# Changing an antibody interface with Yersinia pestis TusE

The target is the sulfurtransferase TusE from Yersinia pestis: MLEFEGRIIDTDAQGYLKNSTDWSEALAPVLAEQEGITLTEPHWEVVRFVRAFYQEFNTSPAIRMLVKAMAQKYGEEKGNSRYLYRLFPKGPAKQATKIAGLPKPVKCI

The starting binder is an antibody Fv with heavy and light variable domains: VH: EVQLVQSGAEVKKPGESLKISCKGSGYTFTGFTIAWVRQMPGKGLEWMGMILPEFSIIRYSPSFQGQVTISADKSITTAYLQWSSLKASDTAMYYCARTDFLRVRALDYWGQGTLVTVSS VL: DIVMTQTPLSSPVTLGQPASISCRSSQSLVDFEGNTYLSWLQQRPGQPPRLLIYKVSNRFSGVPDRFSGSGAGTDFTLKISRVEAEDVGVYYCMQSLNGAPTFGGGTKVEIK

Predicted starting complex, target first:
């Protein structure tokens, strides 16, 4: 659980929101701080992409898809693992999904 | 230059299987989906589901879940719509259409359609 | 499930005169970033649909400027400033806010 704007937000032991409807752009920086990340505009680009991807496909992107899609949208300078791990050191797909307030990733079929 | 070319018209009997195809060309698959849209005779458009071929991510409309199978072969840039057992009510025009998820987020290019007629 | 309601069902129009088609969604089509995912399709007789307008007002490639889209939130309009013979067909609105698109029932534009 975490405190936000005088409210208790329900999270699991790993920091994922239990109720995705609790997410807001104002909550995202708080989720990021728990991951040791201060959100910047480059981080927001990835978080927004992950939220858009989930809305379209009803699943979070794996690292391979995230790299390819970021490269297509923003170019090779932002669409590579080195860049993404610099932003999200503990795993871009995992950390961006958590900060985006989305369910823990499931395995692709 | 973007093209979606569908397989030809089919005349089938109830209970038969069918697999129709949609081949894309003139674009790269990453960031694009192929959707299937049904149009029953004289009726509007119904989204059936989609596939992101690069990663085999498939999503179905609740109305079509379990009724059809969507698949793709990315090596030949082709998506498929398949029935295991056709019904007369499956008589319709079937379109494939592309979504540019990263930019347009709409069904931007459409195939010519495949007419499926199921009658005894 | 987002319901899309179109009016009118049929729009007979004199050549060279304007046409206007309305579309209403059962909920807002605006995402958390402020983008509105409303599109318009045209289906000419015997042809597949084609994209005219995306994100409310952006004309797709190759679409003449006599087609324009407007609206916000839940209420949207497609206008044809001067109807030409090639504009005969059925027009659909479509939402793509949260993945599975839904379509309006269609509006038939025909020459009277």

The site on TusE is mostly helical. One stretch supplies R48, F49, R51, A52, F53, Q55, E56 and F57, and another supplies M65, K68, A69, Q72 and K73. Loops add W23, E25, N58 and T59.

Binder residues are marked heavy or light, and numbering runs sequentially along each chain, without an antibody numbering scheme. All structures and binding effects here are computed, not measured.

## Round 1: heavy T30A + light E33L

Problem: Heavy T30 in CDR-H1 rests against target K68, and light E33 in CDR-L1 forms a salt bridge with target R48. What happens when they become alanine and leucine, respectively?

Solution: Predicted binding is about the same, so the start remains the running best. Heavy A30 has no lasting contact, while light L33 still lies against target R48. Elsewhere, hydrogen bonds appear to target Q55 and the Q72 backbone, which may offset the losses.

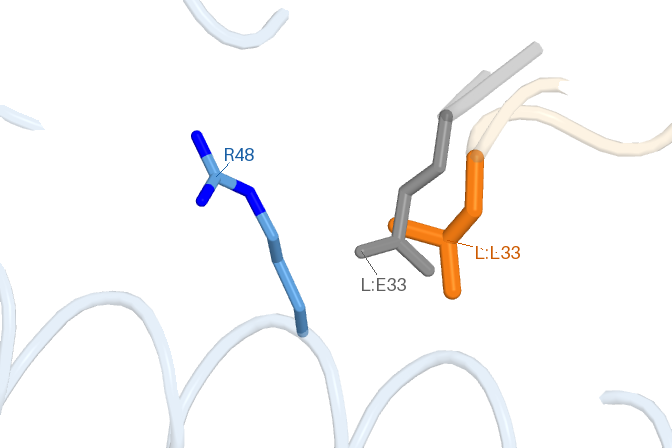
Light E33L is shown beside target R48, with the old side chain gray, the new one orange and the target's residues blue. Throughout, dashed lines are the polar contacts of just the one model drawn; the text goes by what most predictions agree on, which may be fewer bonds.

## Round 2: light E33L

Problem: Light E33 pairs its negative charge with target R48. How does leucine fare here when it is the only change?

Solution: The predicted effect is neutral, and the change is not kept. Leucine stays in contact with target R48 without the salt bridge, and the heavy chain gains contacts with target K68, Q72 and I109. This charge pair seems dispensable.

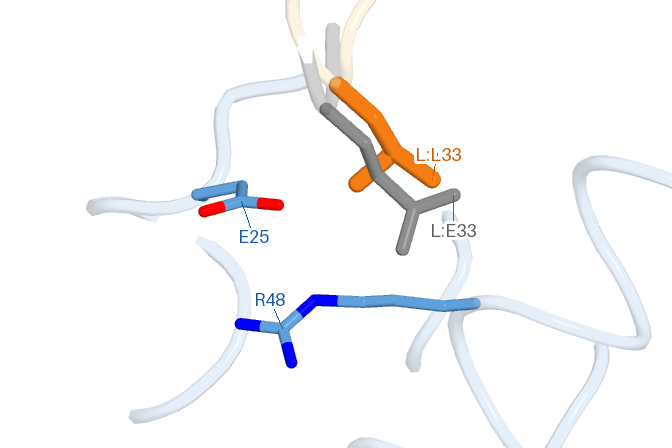
Light E33L is shown with target E25 and R48.

## Round 3: heavy F101H

Problem: Heavy F101 in CDR-H3 sits among target F49, A52, F53, E56 and F57. What does histidine's smaller, more polar ring do?

Solution: It is expected to make little difference, and phenylalanine stays. Histidine keeps only target E56 and F57 as partners, while heavy L102 gains contact with target K73. A flat ring against target F57 may be enough to preserve what this position contributes.

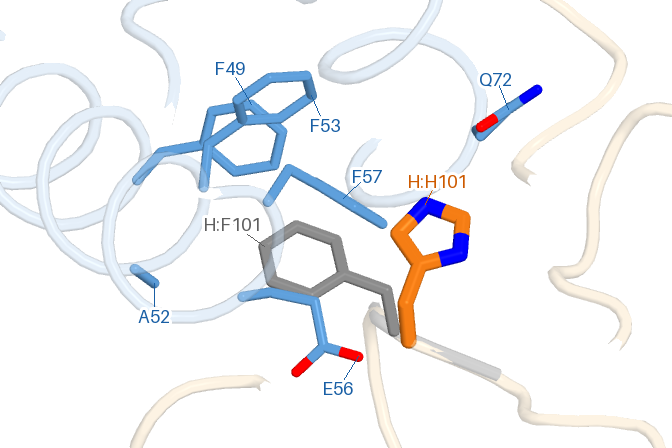
Heavy F101H is shown among target F49, A52, F53, E56 and F57.

## Round 4: heavy G31R

Problem: Heavy G31 in CDR-H1 only grazes target Q72. What follows from giving it arginine's long side chain?

Solution: The change is expected to help slightly, and it enters the running best. Arginine lies along target Q72, and this added contact probably explains the gain. Elsewhere, heavy F101 loses touch with target F49 and light E33 loses its salt bridge, which may limit the benefit.

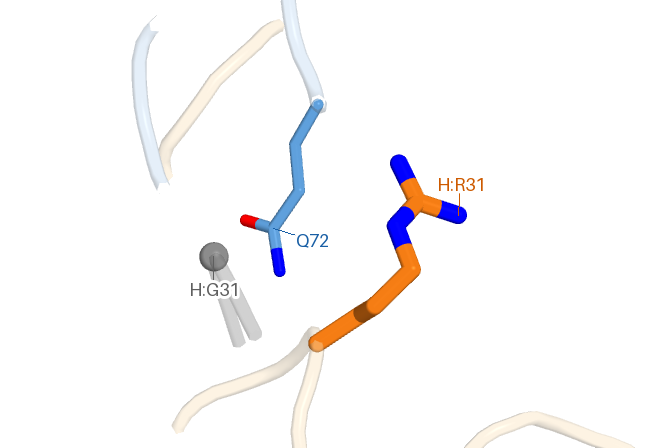
Heavy G31R is shown next to target Q72.

## Round 5: light N98L

Problem: Light N98 in CDR-L3 makes faint contact with target Q55 and E56. How does leucine, similar in size but nonpolar, compare?

Solution: The predicted effect is negative, so asparagine stays. Leucine does settle against target Q55, but heavy I57 loses contact with target T59. A plausible reason is that a greasy side chain suits these polar neighbors poorly, shielding them from water without offering hydrogen bonds.

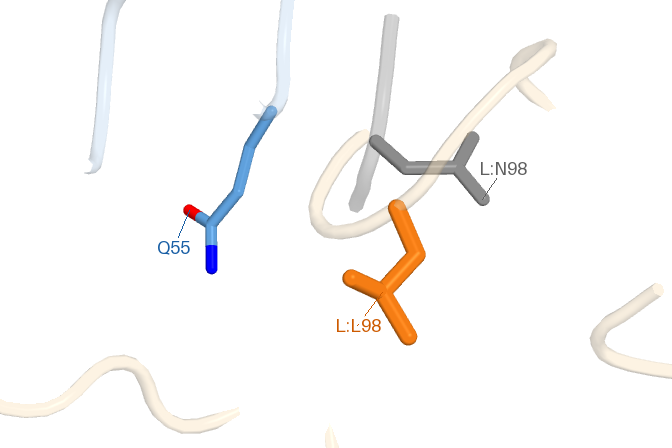
Light N98L is shown with target Q55.

## Round 6: heavy M50F

Problem: Heavy M50 in CDR-H2 touches the ring of target F57. What is the effect of placing a phenylalanine there?

Solution: Modelled binding hardly moves, and the running best keeps methionine. The new ring also meets target F57, while heavy R59 loses its contact with that residue. Either hydrophobic side chain appears able to do the job.

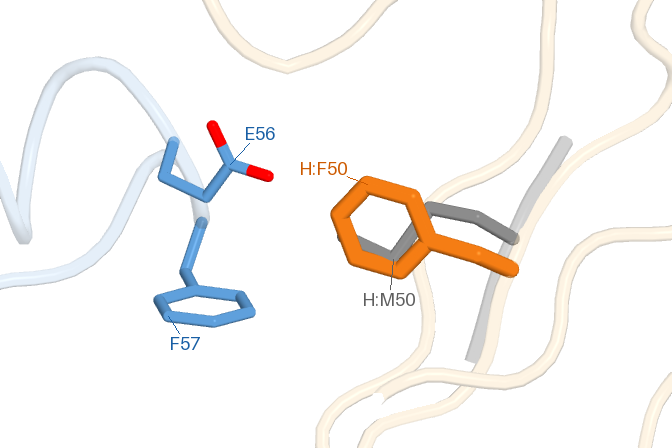
Heavy M50F is shown with target E56 and F57.

## Round 7: light G99Y

Problem: Light G99 in CDR-L3 brushes target Q55 and E56. What happens when tyrosine takes its place?

Solution: Tyrosine is expected to hurt and is dropped. It reaches target N58, and its backbone hydrogen-bonds to that of target Q55. However, heavy R59 shifts its hydrogen bond from the backbone of target E56 to that of F57 and stops packing against F57. The added bulk may displace this neighbor, or the loop may need glycine's flexibility.

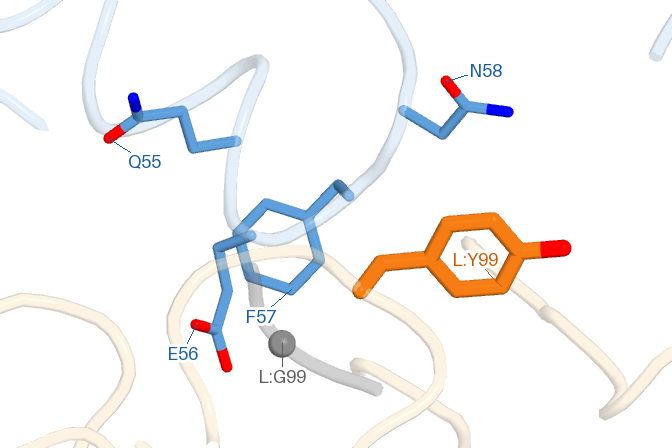
Light G99Y is shown with target Q55, E56, F57 and N58.

## Round 8: heavy I57V

Problem: Heavy I57 in CDR-H2 contacts target F53, F57, T59 and M65. Does trimming one carbon to make valine matter?

Solution: Yes, the predicted effect is negative, and isoleucine is retained. Valine still reaches target F57 and M65 but not F53 or T59, suggesting that the extra length is needed to fill this largely hydrophobic patch. Heavy K74 also comes near target R64, where the like charges may add a cost.

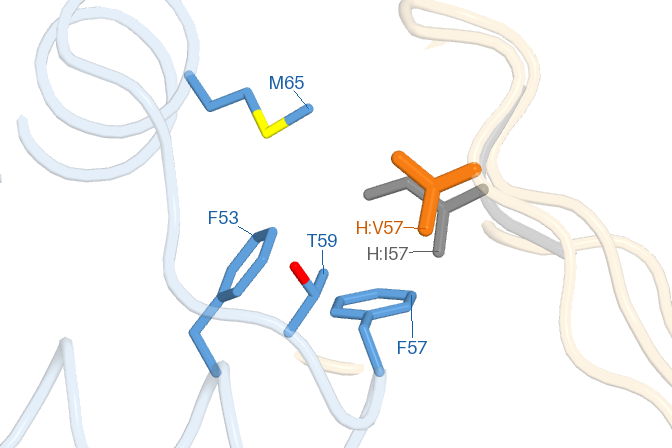
Heavy I57V is shown among target F53, F57, T59 and M65.

## Round 9: light L97Y

Problem: Light L97 in CDR-L3 has only marginal contact with target Q55. What does tyrosine bring?

Solution: No appreciable change in binding is predicted, so leucine stays. Tyrosine lies against target Q55 and hydrogen-bonds to it, and light E33 gains a salt bridge with target K73. These polar contacts may do little more than replace interactions with water.

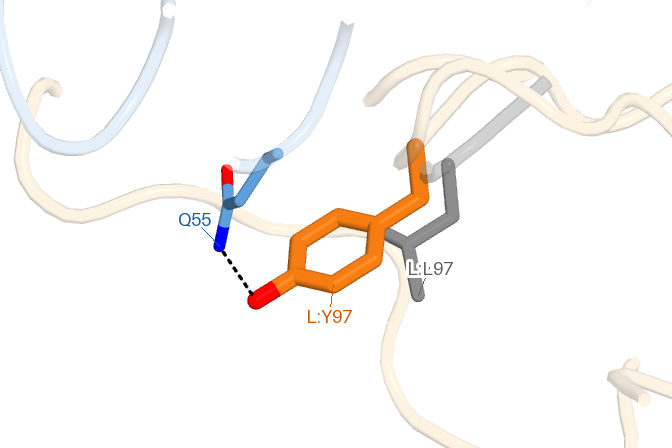
Light L97Y is shown beside target Q55.

## Round 10: heavy R59A

Problem: Heavy R59 in CDR-H2 hydrogen-bonds to the backbone of target E56 and runs alongside F57 and N58. How does the design fare with alanine here?

Solution: The change is expected to hurt greatly and is discarded. Alanine makes no stable contact with the target, and the salt bridge between heavy R105 and target E56 also disappears. Arginine probably serves as an anchor, combining a long packing surface with a hydrogen-bonding tip.

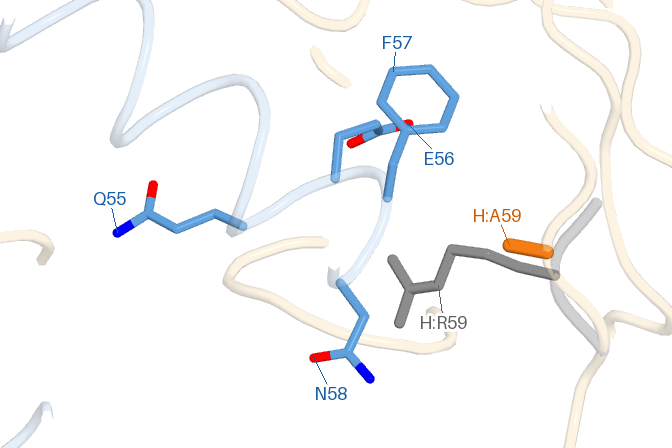
Heavy R59A is shown with target Q55, E56, F57 and N58.

## Round 11: heavy R103Y

Problem: Heavy R103 in CDR-H3 has no consistent partner on the target. What comes of changing it to tyrosine?

Solution: The predicted effect is positive, and the change joins heavy G31R in the running best. Tyrosine rests against target K73 and hydrogen-bonds to its backbone. A neutral ring likely suits the lysine's hydrocarbon stem, and removing a positive charge near that lysine may also contribute.

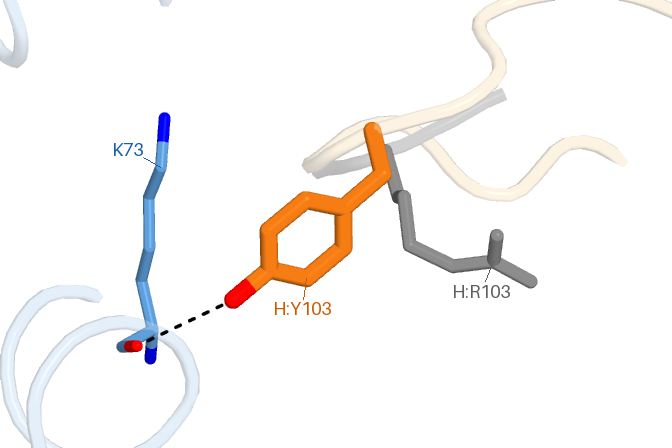
Heavy R103Y is shown next to target K73.

## Round 12: heavy T30A + heavy F101W

Problem: In the running best, heavy T30 skims target Q72, and heavy F101 contacts target E56 and F57. What happens with alanine at the first position and tryptophan at the second?

Solution: Together they are expected to help, and both enter the running best. Heavy A30 holds no lasting contact, while heavy W101 spans target F49, F53, E56, F57 and A69. Fuller occupation of this hydrophobic surface is a plausible reason, but neither change is tested alone, so the credit belongs to the pair.

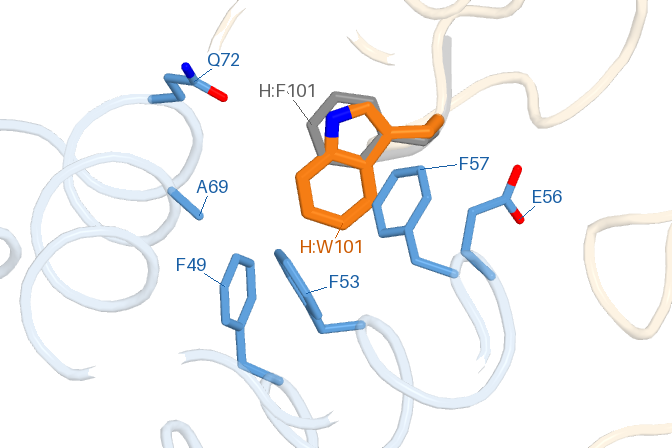
Heavy F101W is shown among target F49, F53, E56, F57 and A69.

## Round 13: light D31Q

Problem: Light D31 in CDR-L1 just reaches target Q55. How does the longer, uncharged glutamine compare?

Solution: Predicted binding is essentially unchanged, and aspartate stays. Glutamine makes only glancing contact with target A52 and Q55, and the backbone of light L97 loses a hydrogen bond to target Q55. The position seems too peripheral for this swap to matter.

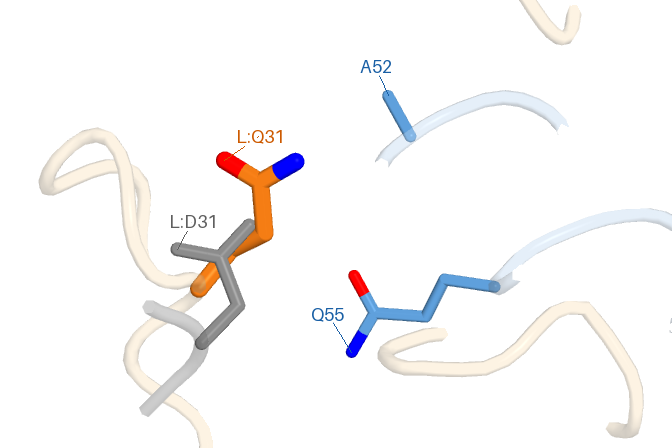
Light D31Q is shown with target A52 and Q55.

## Round 14: heavy W101Q

Problem: Heavy W101 lies against target F49, F53, E56, F57 and A69. What does glutamine do in its place?

Solution: The predicted effect is strongly negative, so tryptophan remains. Glutamine hydrogen-bonds to target E56 and still touches F57, but gives up F49, F53 and A69. Heavy L102 also shifts from target Q72 and K73 toward F53 and F57. The hydrogen bond apparently cannot replace a broad aromatic surface.

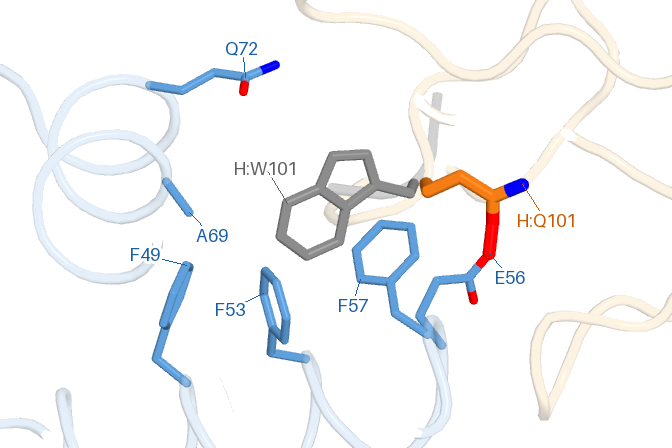
Heavy W101Q is shown among target F49, F53, E56, F57 and A69.

## The resulting design

The best design overall carries heavy T30A + G31R + F101W + R103Y, with the light chain unchanged. Its predicted binding is far better than that of the start, and its interface is modelled with confidence.

Its sequence is: VH: EVQLVQSGAEVKKPGESLKISCKGSGYTFARFTIAWVRQMPGKGLEWMGMILPEFSIIRYSPSFQGQVTISADKSITTAYLQWSSLKASDTAMYYCARTDWLYVRALDYWGQGTLVTVSS VL: DIVMTQTPLSSPVTLGQPASISCRSSQSLVDFEGNTYLSWLQQRPGQPPRLLIYKVSNRFSGVPDRFSGSGAGTDFTLKISRVEAEDVGVYYCMQSLNGAPTFGGGTKVEIK

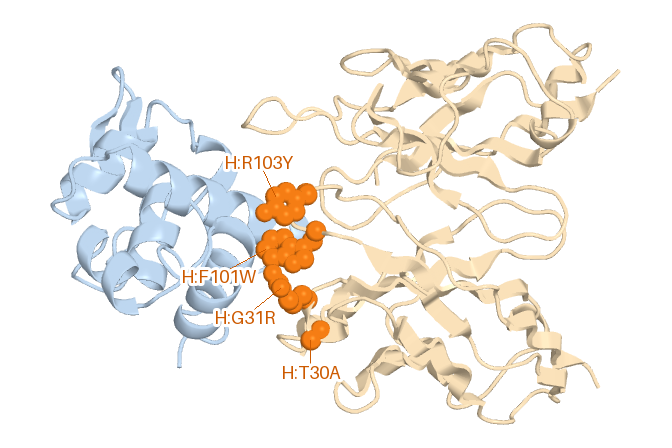
The whole final complex is shown with the target pale blue, the binder pale orange and the side chains that differ from the start as orange spheres.

## What TusE wants from a binder

The predictions favor a heavy chain that covers the hydrophobic patch of target F49, F53, F57, M65 and A69. Heavy position 101 does best with an aromatic ring: histidine and phenylalanine are comparable, tryptophan features in the best design, and glutamine falls far below tryptophan. Heavy position 57 favors isoleucine's reach, while heavy position 50 accepts methionine or phenylalanine. Heavy L52, F55 and L102 also line the patch, though no round tests them.

Around the patch, the predictions favor side chains that both lie against the target and hydrogen-bond to its backbone, as heavy R59 does around target E56 and heavy Y103 does at target K73. Arginine at heavy position 31 adds a slight predicted benefit beside target Q72.

The changes to avoid, on these predictions, are shortening heavy I57 or R59, trading heavy W101 for a flexible polar side chain, and putting leucine at light N98 or tyrosine at light G99. Light positions 31, 33 and 97 tolerate the changes tried without gaining from them, so an extra contact at this polar edge is not by itself a sign of better predicted binding.